Biochemist: What is the target, and where does the antibody meet it?

Structural biologist: It is a retrotransposon gag domain-containing protein from Nymphaea colorata, and the site spans helices and loops. All structures and outcomes here are a model's predictions, plausible but untested by experiment.

Biochemist: These are the target and the starting Fv, each chain numbered sequentially rather than by an antibody scheme.

Target: MLTRKLQLYHKQDKHVIEYVSGFKAICDELAAIEKPLGDNDKVFWLVNGLGPRYELFMTSILKLPVPSYLDVVSLLQGHEKIKDLHAGETRLNNQMAFFTQ

Starting Fv: VH: QVQLVQSGAEVKKPGASVKVSCKASGYTFTSYFIHWVRQAPGQGLEWMGYILPLYAYAKYNEKFRGKATMTSDTSASTAYMELSSLRSDDTAVYYCARISAGTPALAYWGQGTTVTVSS VL: DIVMTQSPSTLSASVGDRVTITCKASQDVDDYVAWYQQKPGKAPKLLISDATTLQSGVPSRFSGSGSGTEFTLTISSLQPDDFATYFCQQFYDYPYTFGQGTKLEIK

Computed backbone of the complex, before any changes:
Amino acid sequence: MLTRKLQLYHKQDKHVIEYVSGFKAICDELAAIEKPLGDNDKVFWLVNGLGPRYELFMTSILKLPVPSYLDVVSLLQGHEKIKDLHAGETRLNNQMAFFTQ
Amino acid sequence: QVQLVQSGAEVKKPGASVKVSCKASGYTFTSYFIHWVRQAPGQGLEWMGYILPLYAYAKYNEKFRGKATMTSDTSASTAYMELSSLRSDDTAVYYCARISAGTPALAYWGQGTTVTVSS
Amino acid sequence: DIVMTQSPSTLSASVGDRVTITCKASQDVDDYVAWYQQKPGKAPKLLISDATTLQSGVPSRFSGSGSGTEFTLTISSLQPDDFATYFCQQFYDYPYTFGQGTKLEIK
Repeated sequence: MLTRKLQLYHKQDKHVIEYVSGFKAICDELAAIEKPLGDNDKVFWLVNGLGPRYELFMTSILKLPVPSYLDVVSLLQGHEKIKDLHAGETRLNNQMAFFTQ
Repeated sequence: QVQLVQSGAEVKKPGASVKVSCKASGYTFTSYFIHWVRQAPGQGLEWMGYILPLYAYAKYNEKFRGKATMTSDTSASTAYMELSSLRSDDTAVYYCARISAGTPALAYWGQGTTVTVSS
Repeated sequence: DIVMTQSPSTLSASVGDRVTITCKASQDVDDYVAWYQQKPGKAPKLLISDATTLQSGVPSRFSGSGSGTEFTLTISSLQPDDFATYFCQQFYDYPYTFGQGTKLEIK
């Protein structure tokens, strides 16, 4: 039940903060039944649930040595922040290109 | 140069199984997912799943769970897809594919393996 | 599953024409859309990623636009090499899904 819940846990439309919070809740449930995930297993399942738009991020994380769970959470939050900055830059650049026509 | 070279065409009877191979070269095999995509005759493209060789972990499109089994051999830099209990509607071209370093879209494709299931 | 619907299914055009192919997603997929070209007997070729980003080696007559639920592939001046089938694909969420394809034929 909890193992399947972990395997089916996906980010989809969730903001990164919500995604990580829900993942932690599943990890806490596993710990409560004396089956805690090790650090490397947390990294794998957190990253595995991100989805196809994160495949580049997943590829960068899943190389040896794999970062710690806490580092991966920080990297994921930073990844989302950089993506938000690039989205803003794209809109500005498109606006500038329009004006220079 | 990234290359994905697939095994040759197969003709099978219903009820048989087939194992398609995809040999990767020009990059570190364990660093990337290998995706599988099928195309039935005259039809569109359909994603079947991927293998992540570093962890020997496969993710399946639920439509193909139980039909397809995806594995890899890291020492041979080769991904495999086995189709079991073949039926005539499994007749298709099966592609392996990989993303580029710069985009999560599928940039590198094998040449395809035609599997024909006929009685 | 996210459904990608292409239109038209078949398009007849002449060399030099400007052609447009549309892809509609069943939900908001942001800009996580790719476009592929496929010639008979060949594997698909990636043309455009992230809705608008032209891939290396792809002629500049190809362009992509759109976000959210509607996406467009445009060929500004059709060349003989462009007669092929075109697919859109979303990579917003698993499973990956493709449009049904648009066959571009010589008139």

The first trial changes heavy isoleucine 99 to glycine, light phenylalanine 91 to tyrosine and light tyrosine 94 to tryptophan. What happens?

Structural biologist: Heavy Ile99 rests against target Glu55 and Leu56, light Phe91 shares a backbone hydrogen bond with target Arg53, and light Tyr94 covers target Gly51 and Pro52. The variant ranks worse, so the start remains the current lead. It has no reliable pose. Glycine may cost packing, but the three effects cannot be separated here.

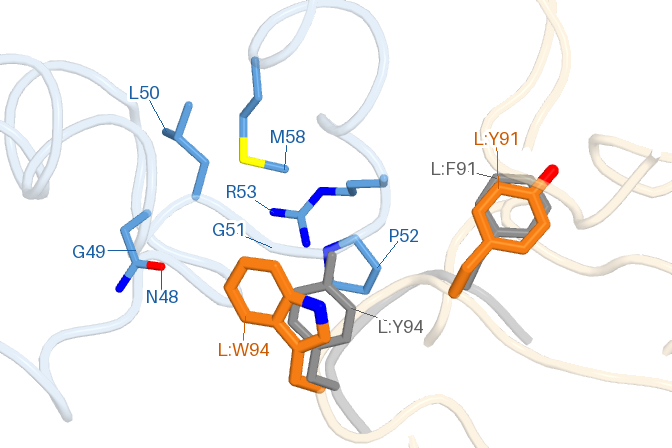
Light tyrosine 94 to tryptophan and phenylalanine 91 to tyrosine near target Gly51, Pro52 and Arg53, with old side chains gray, new ones orange and target residues blue. Here and below, any dashes link polar atoms that lie close in one sampled model; the text goes by what most predictions agree on, which may be fewer bonds.

Biochemist: What about light tyrosine 32 to glutamate with light phenylalanine 91 to leucine?

Structural biologist: Both old residues contact target Arg53, and light Tyr32 also hydrogen-bonds to target Lys83. Predicted binding is greatly reduced, and the antibody cannot be placed with confidence. Losing the rings may cost more than a negative charge gains beside these basic residues.

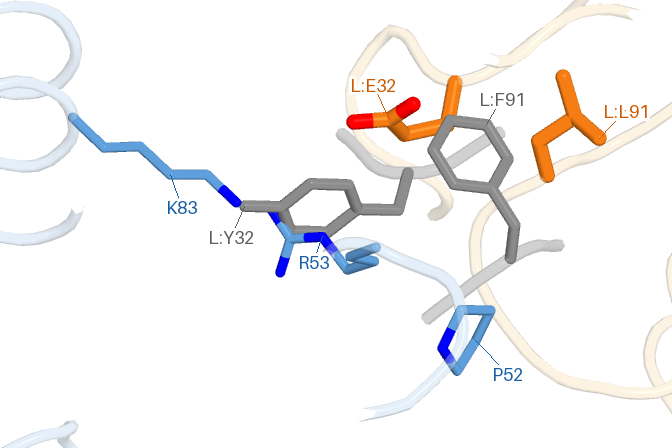
Light tyrosine 32 to glutamate and phenylalanine 91 to leucine, with target Pro52, Arg53 and Lys83.

Biochemist: And heavy tyrosine 55 to methionine?

Structural biologist: This CDR-H2 tyrosine lies against target Phe44 and Leu62. The mutation is predicted to be neutral and is not kept. Methionine retains only the Phe44 contact, which suggests that another hydrophobic side chain can suffice.

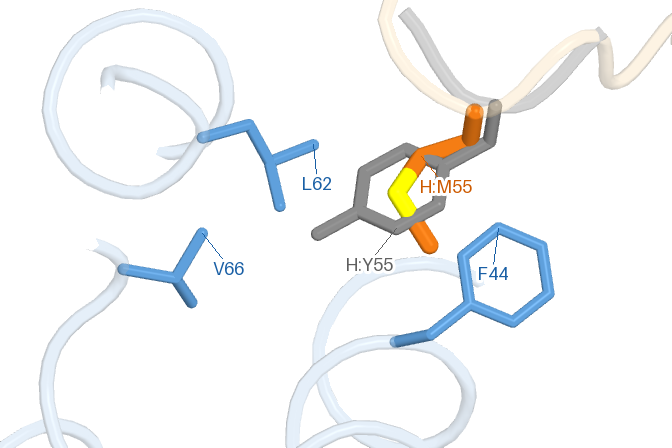
Heavy tyrosine 55 to methionine, with target Phe44, Leu62 and Val66.

Biochemist: How does light tyrosine 94 to arginine fare?

Structural biologist: The ring, in CDR-L3, sits on the target loop at Gly51 and Pro52. Arginine ranks far worse, with no dependable pose. A flexible, charged chain probably makes a poor cover for that surface.

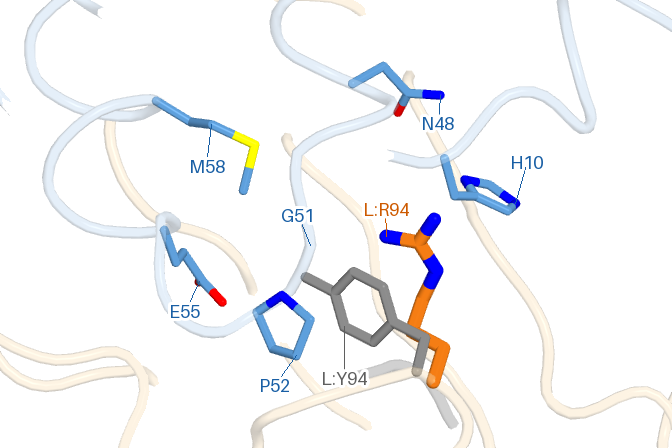
Light tyrosine 94 to arginine, overlaid on the earlier design's pose near target Gly51 and Pro52.

Biochemist: What about heavy tyrosine 57 to isoleucine?

Structural biologist: This CDR-H2 residue touches target Phe44, Trp45 and Asn48. Predicted binding is essentially unchanged, and the current lead stays. Isoleucine reaches only Phe44, while light Tyr94 gains a hydrogen bond to target Glu55. The lost contacts may be minor, or offset by that bond.

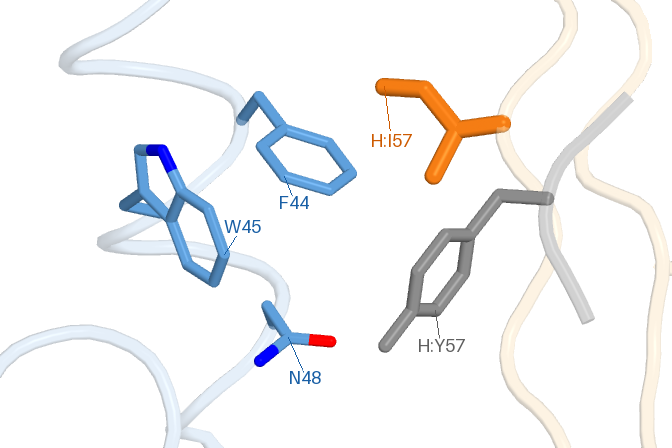
Heavy tyrosine 57 to isoleucine, with target Phe44, Trp45 and Asn48.

Biochemist: And light tyrosine 94 to threonine?

Structural biologist: Again this replaces the ring over target Gly51 and Pro52. It is predicted to be strongly deleterious, and no convincing pose emerges. Since a small neutral residue fares like a long charged one, the missing ring is the likely cause.

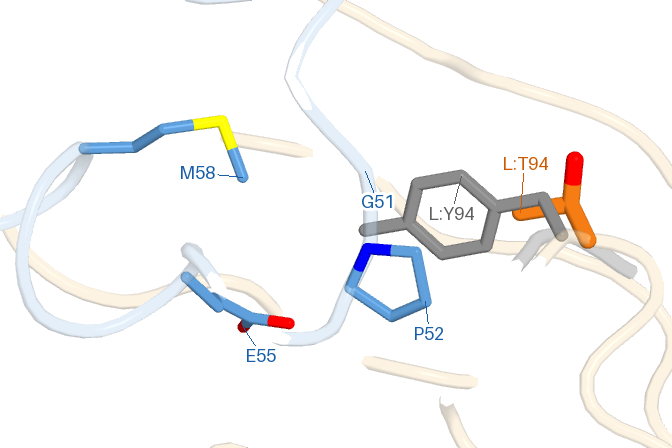
Light tyrosine 94 to threonine, overlaid on the earlier design's pose near target Gly51 and Pro52.

Biochemist: What comes of heavy tyrosine 32 to phenylalanine with heavy histidine 35 to asparagine?

Structural biologist: In CDR-H1, the tyrosine leans on target Thr59 and the histidine hydrogen-bonds to target Glu55. The pair ranks far worse, leaving the pose uncertain. Asparagine may be too short to preserve that bond, though neither mutation is isolated.

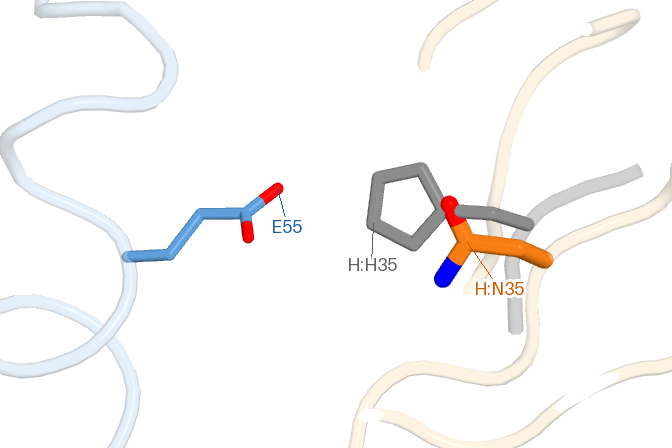
Heavy histidine 35 to asparagine, with target Glu55.

Biochemist: How about heavy isoleucine 99 to arginine?

Structural biologist: This CDR-H3 residue meets the target helix at Glu55 and Leu56. Predicted binding is about the same, so isoleucine stays. Arginine keeps both contacts, adding a salt bridge to target Glu55 and a hydrogen bond to target Thr59. However, heavy Tyr32 loses target Thr59 and heavy Leu54 loses target Leu62. Those losses, or the cost of burying charge, may cancel the gain.

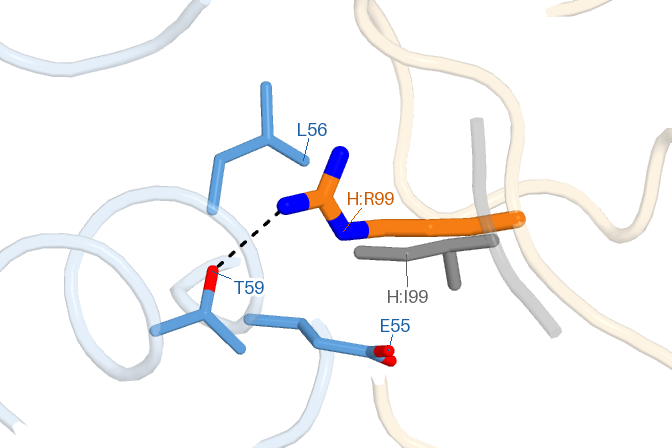
Heavy isoleucine 99 to arginine, with target Glu55, Leu56 and Thr59.

Biochemist: And light tyrosine 94 to tryptophan?

Structural biologist: The tyrosine's partners are still target Gly51 and Pro52. Predicted binding is improved, and this becomes the current lead. Tryptophan covers the same residues, perhaps more fully with its broader ring. The first trial's setback therefore probably involves one or both of its other mutations.

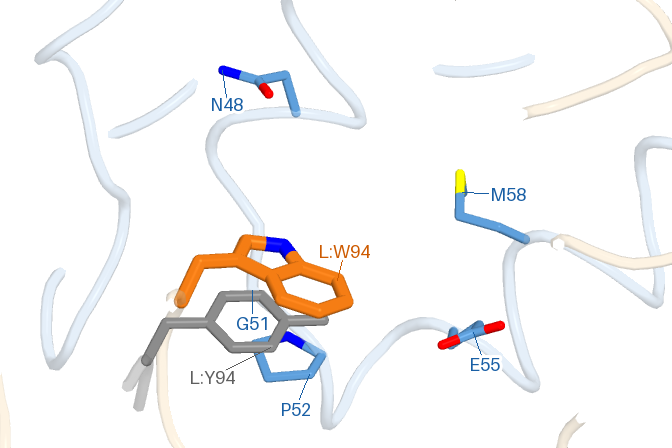
Light tyrosine 94 to tryptophan, with target Gly51, Pro52 and Glu55.

Biochemist: What does heavy tyrosine 32 to histidine do?

Structural biologist: The tyrosine contacts target Thr59. The change is predicted to be neutral and is not carried forward. Histidine makes the same contact, so a smaller ring seems adequate.

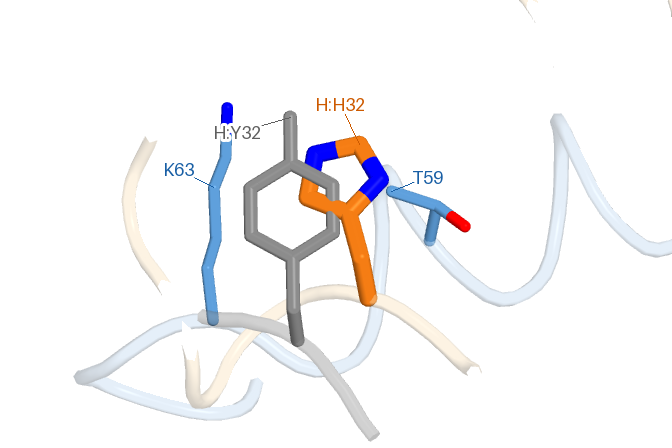
Heavy tyrosine 32 to histidine, with target Thr59 and Lys63.

Biochemist: What about heavy proline 104 to lysine, light tyrosine 92 to tryptophan and light aspartate 93 to glutamine?

Structural biologist: In the current lead, heavy Pro104 and light Tyr92 press against target Arg53. That tyrosine also has a backbone hydrogen bond with Arg53 and another bond to target Asp13, while light Asp93 grazes target Gln12 and Pro52. Predicted binding is reduced. The lysine lies against target Leu56, the glutamine only skims Pro52, and the tryptophan holds Arg53 but gives up Asp13. Light Phe91 also loses its backbone bond to Arg53. The missing hydrogen bonds may explain the drop.

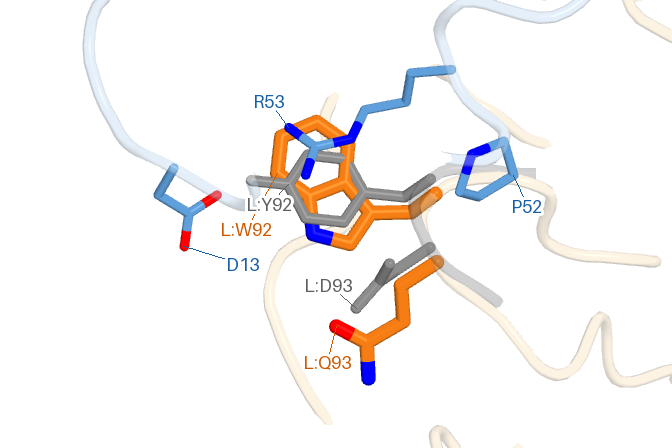
Light tyrosine 92 to tryptophan and aspartate 93 to glutamine near target Asp13, Pro52 and Arg53, with the old binder overlaid on the new pose.

Biochemist: And heavy phenylalanine 33 to tyrosine, heavy tyrosine 57 to phenylalanine and light tryptophan 94 to leucine?

Structural biologist: Heavy Phe33 touches target Glu55 and Met58, heavy Tyr57 touches target Phe44, and light Trp94 covers target Gly51 and Pro52. This trial ranks far worse and yields no trustworthy pose. That fits a need for a ring at light 94, although the new hydroxyl at heavy 33 could also crowd the interface.

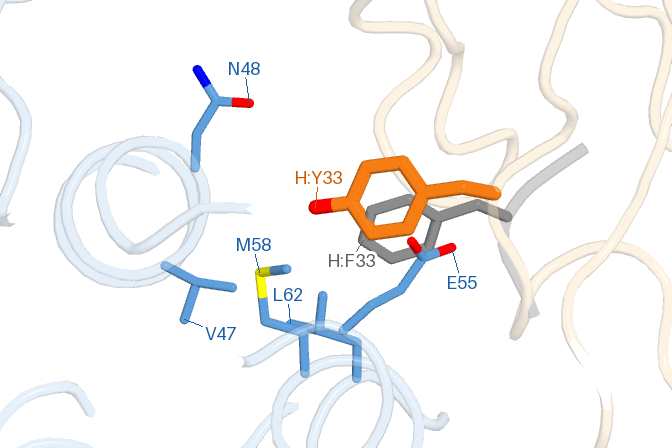
Heavy phenylalanine 33 to tyrosine, with target Asn48, Glu55 and Met58.

Biochemist: How about heavy alanine 101 to glutamate with light tyrosine 96 to leucine?

Structural biologist: Heavy Ala101 only brushes target Leu56. Light Tyr96 sits against target Pro52 and hydrogen-bonds to target Glu55. Together the mutations are predicted to be beneficial, and both join the current lead. The glutamate remains peripheral, and the leucine keeps Pro52 but loses the hydrogen bond. These contacts do not explain the gain.

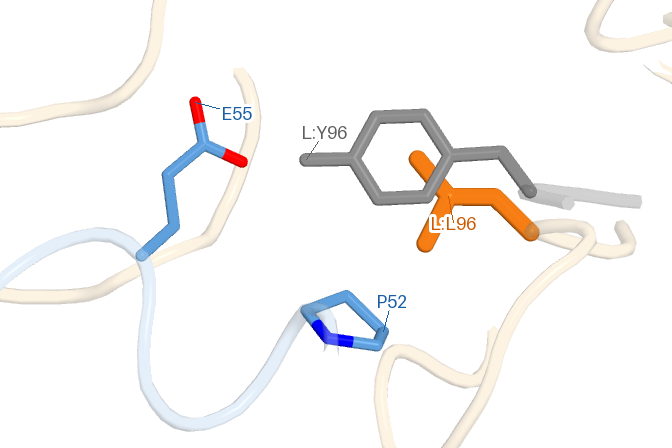
Light tyrosine 96 to leucine, with target Pro52 and Glu55.

Biochemist: What of heavy serine 31 to glycine, heavy leucine 52 to isoleucine and light tryptophan 94 to phenylalanine?

Structural biologist: Heavy Ser31 lightly contacts target Thr59, Leu62 and Lys63, heavy Leu52 rests on target Leu62, and light Trp94 lies over target Gly51 and Pro52. The combination ranks better and becomes the current lead. The glycine just reaches Thr59, the isoleucine shifts to target Phe44, and the phenylalanine keeps both loop contacts. Elsewhere, target Lys83 gains a salt bridge with light Asp31 and packing from light Tyr32, light Tyr92 settles against target Asp13, and heavy Leu54 leaves target Leu62. A better overall fit may be responsible, but no single mutation can take the credit.

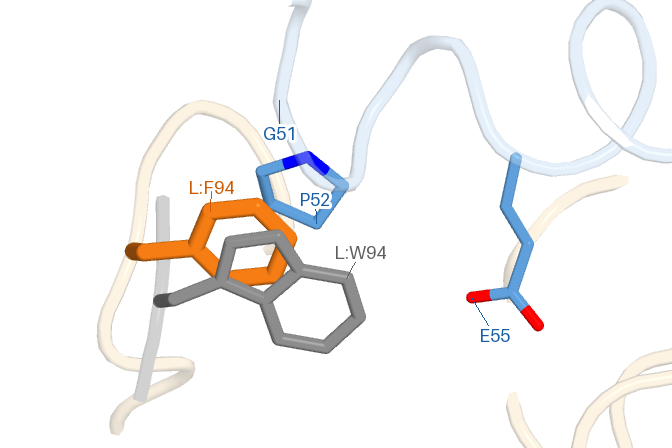
Light tryptophan 94 to phenylalanine, with target Gly51, Pro52 and Glu55.

Biochemist: And heavy histidine 35 to aspartate?

Structural biologist: The histidine lies against target Glu55 and hydrogen-bonds to it. Predicted binding is sharply reduced, with no reliable pose. Aspartate probably breaks the bond and repels the glutamate.

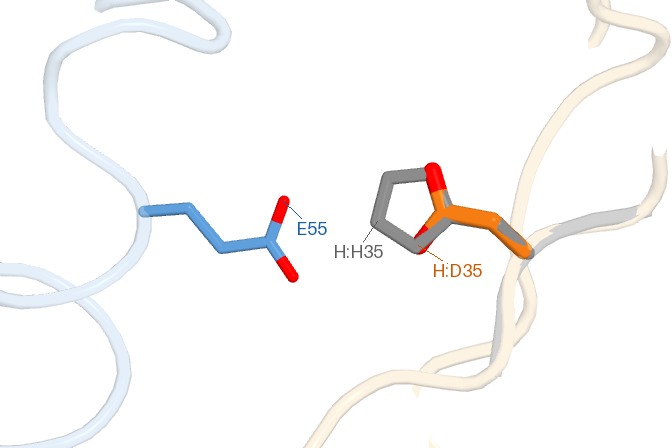
Heavy histidine 35 to aspartate, overlaid on the earlier design's pose beside target Glu55.

Biochemist: Which design ranks best overall?

Structural biologist: The one with heavy Gly31, Ile52 and Glu101 and light Phe94 and Leu96. It ranks far better than the start, and its interface is predicted with confidence.

Best design: VH: QVQLVQSGAEVKKPGASVKVSCKASGYTFTGYFIHWVRQAPGQGLEWMGYIIPLYAYAKYNEKFRGKATMTSDTSASTAYMELSSLRSDDTAVYYCARISEGTPALAYWGQGTTVTVSS VL: DIVMTQSPSTLSASVGDRVTITCKASQDVDDYVAWYQQKPGKAPKLLISDATTLQSGVPSRFSGSGSGTEFTLTISSLQPDDFATYFCQQFYDFPLTFGQGTKLEIK

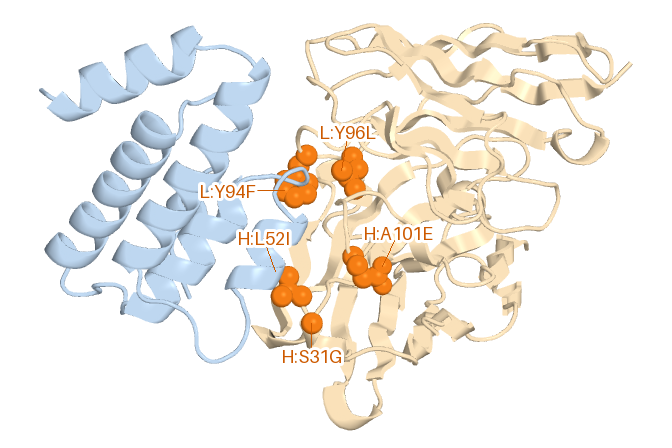
The whole final complex, with the target pale blue, the binder pale orange and side chains that differ from the start as orange spheres.

Biochemist: So what does this target want from a binder?

Structural biologist: The predictions favor an aromatic ring at light 94 over target Gly51 and Pro52. Tryptophan outranks tyrosine, and phenylalanine serves in the best combination. At target Glu55 they favor a hydrogen bond from heavy His35, flanked by nonpolar heavy Phe33 and Ile99, whereas the bond from light 96 seems dispensable.

They also favor keeping light Tyr32, Phe91 and Tyr92 around target Arg53, with the backbone hydrogen bonds and nearby contacts to target Asp13 and Lys83 intact. Target Phe44 appears more tolerant, accepting varied hydrophobic partners at heavy 52, 55 and 57.

The clearest things to avoid, for predicted binding, are arginine or threonine at light 94 and aspartate at heavy 35. Asparagine at heavy 35, glycine at heavy 99 and loss of the rings at light 32 and 91 are also suspect, though they appear only in combinations.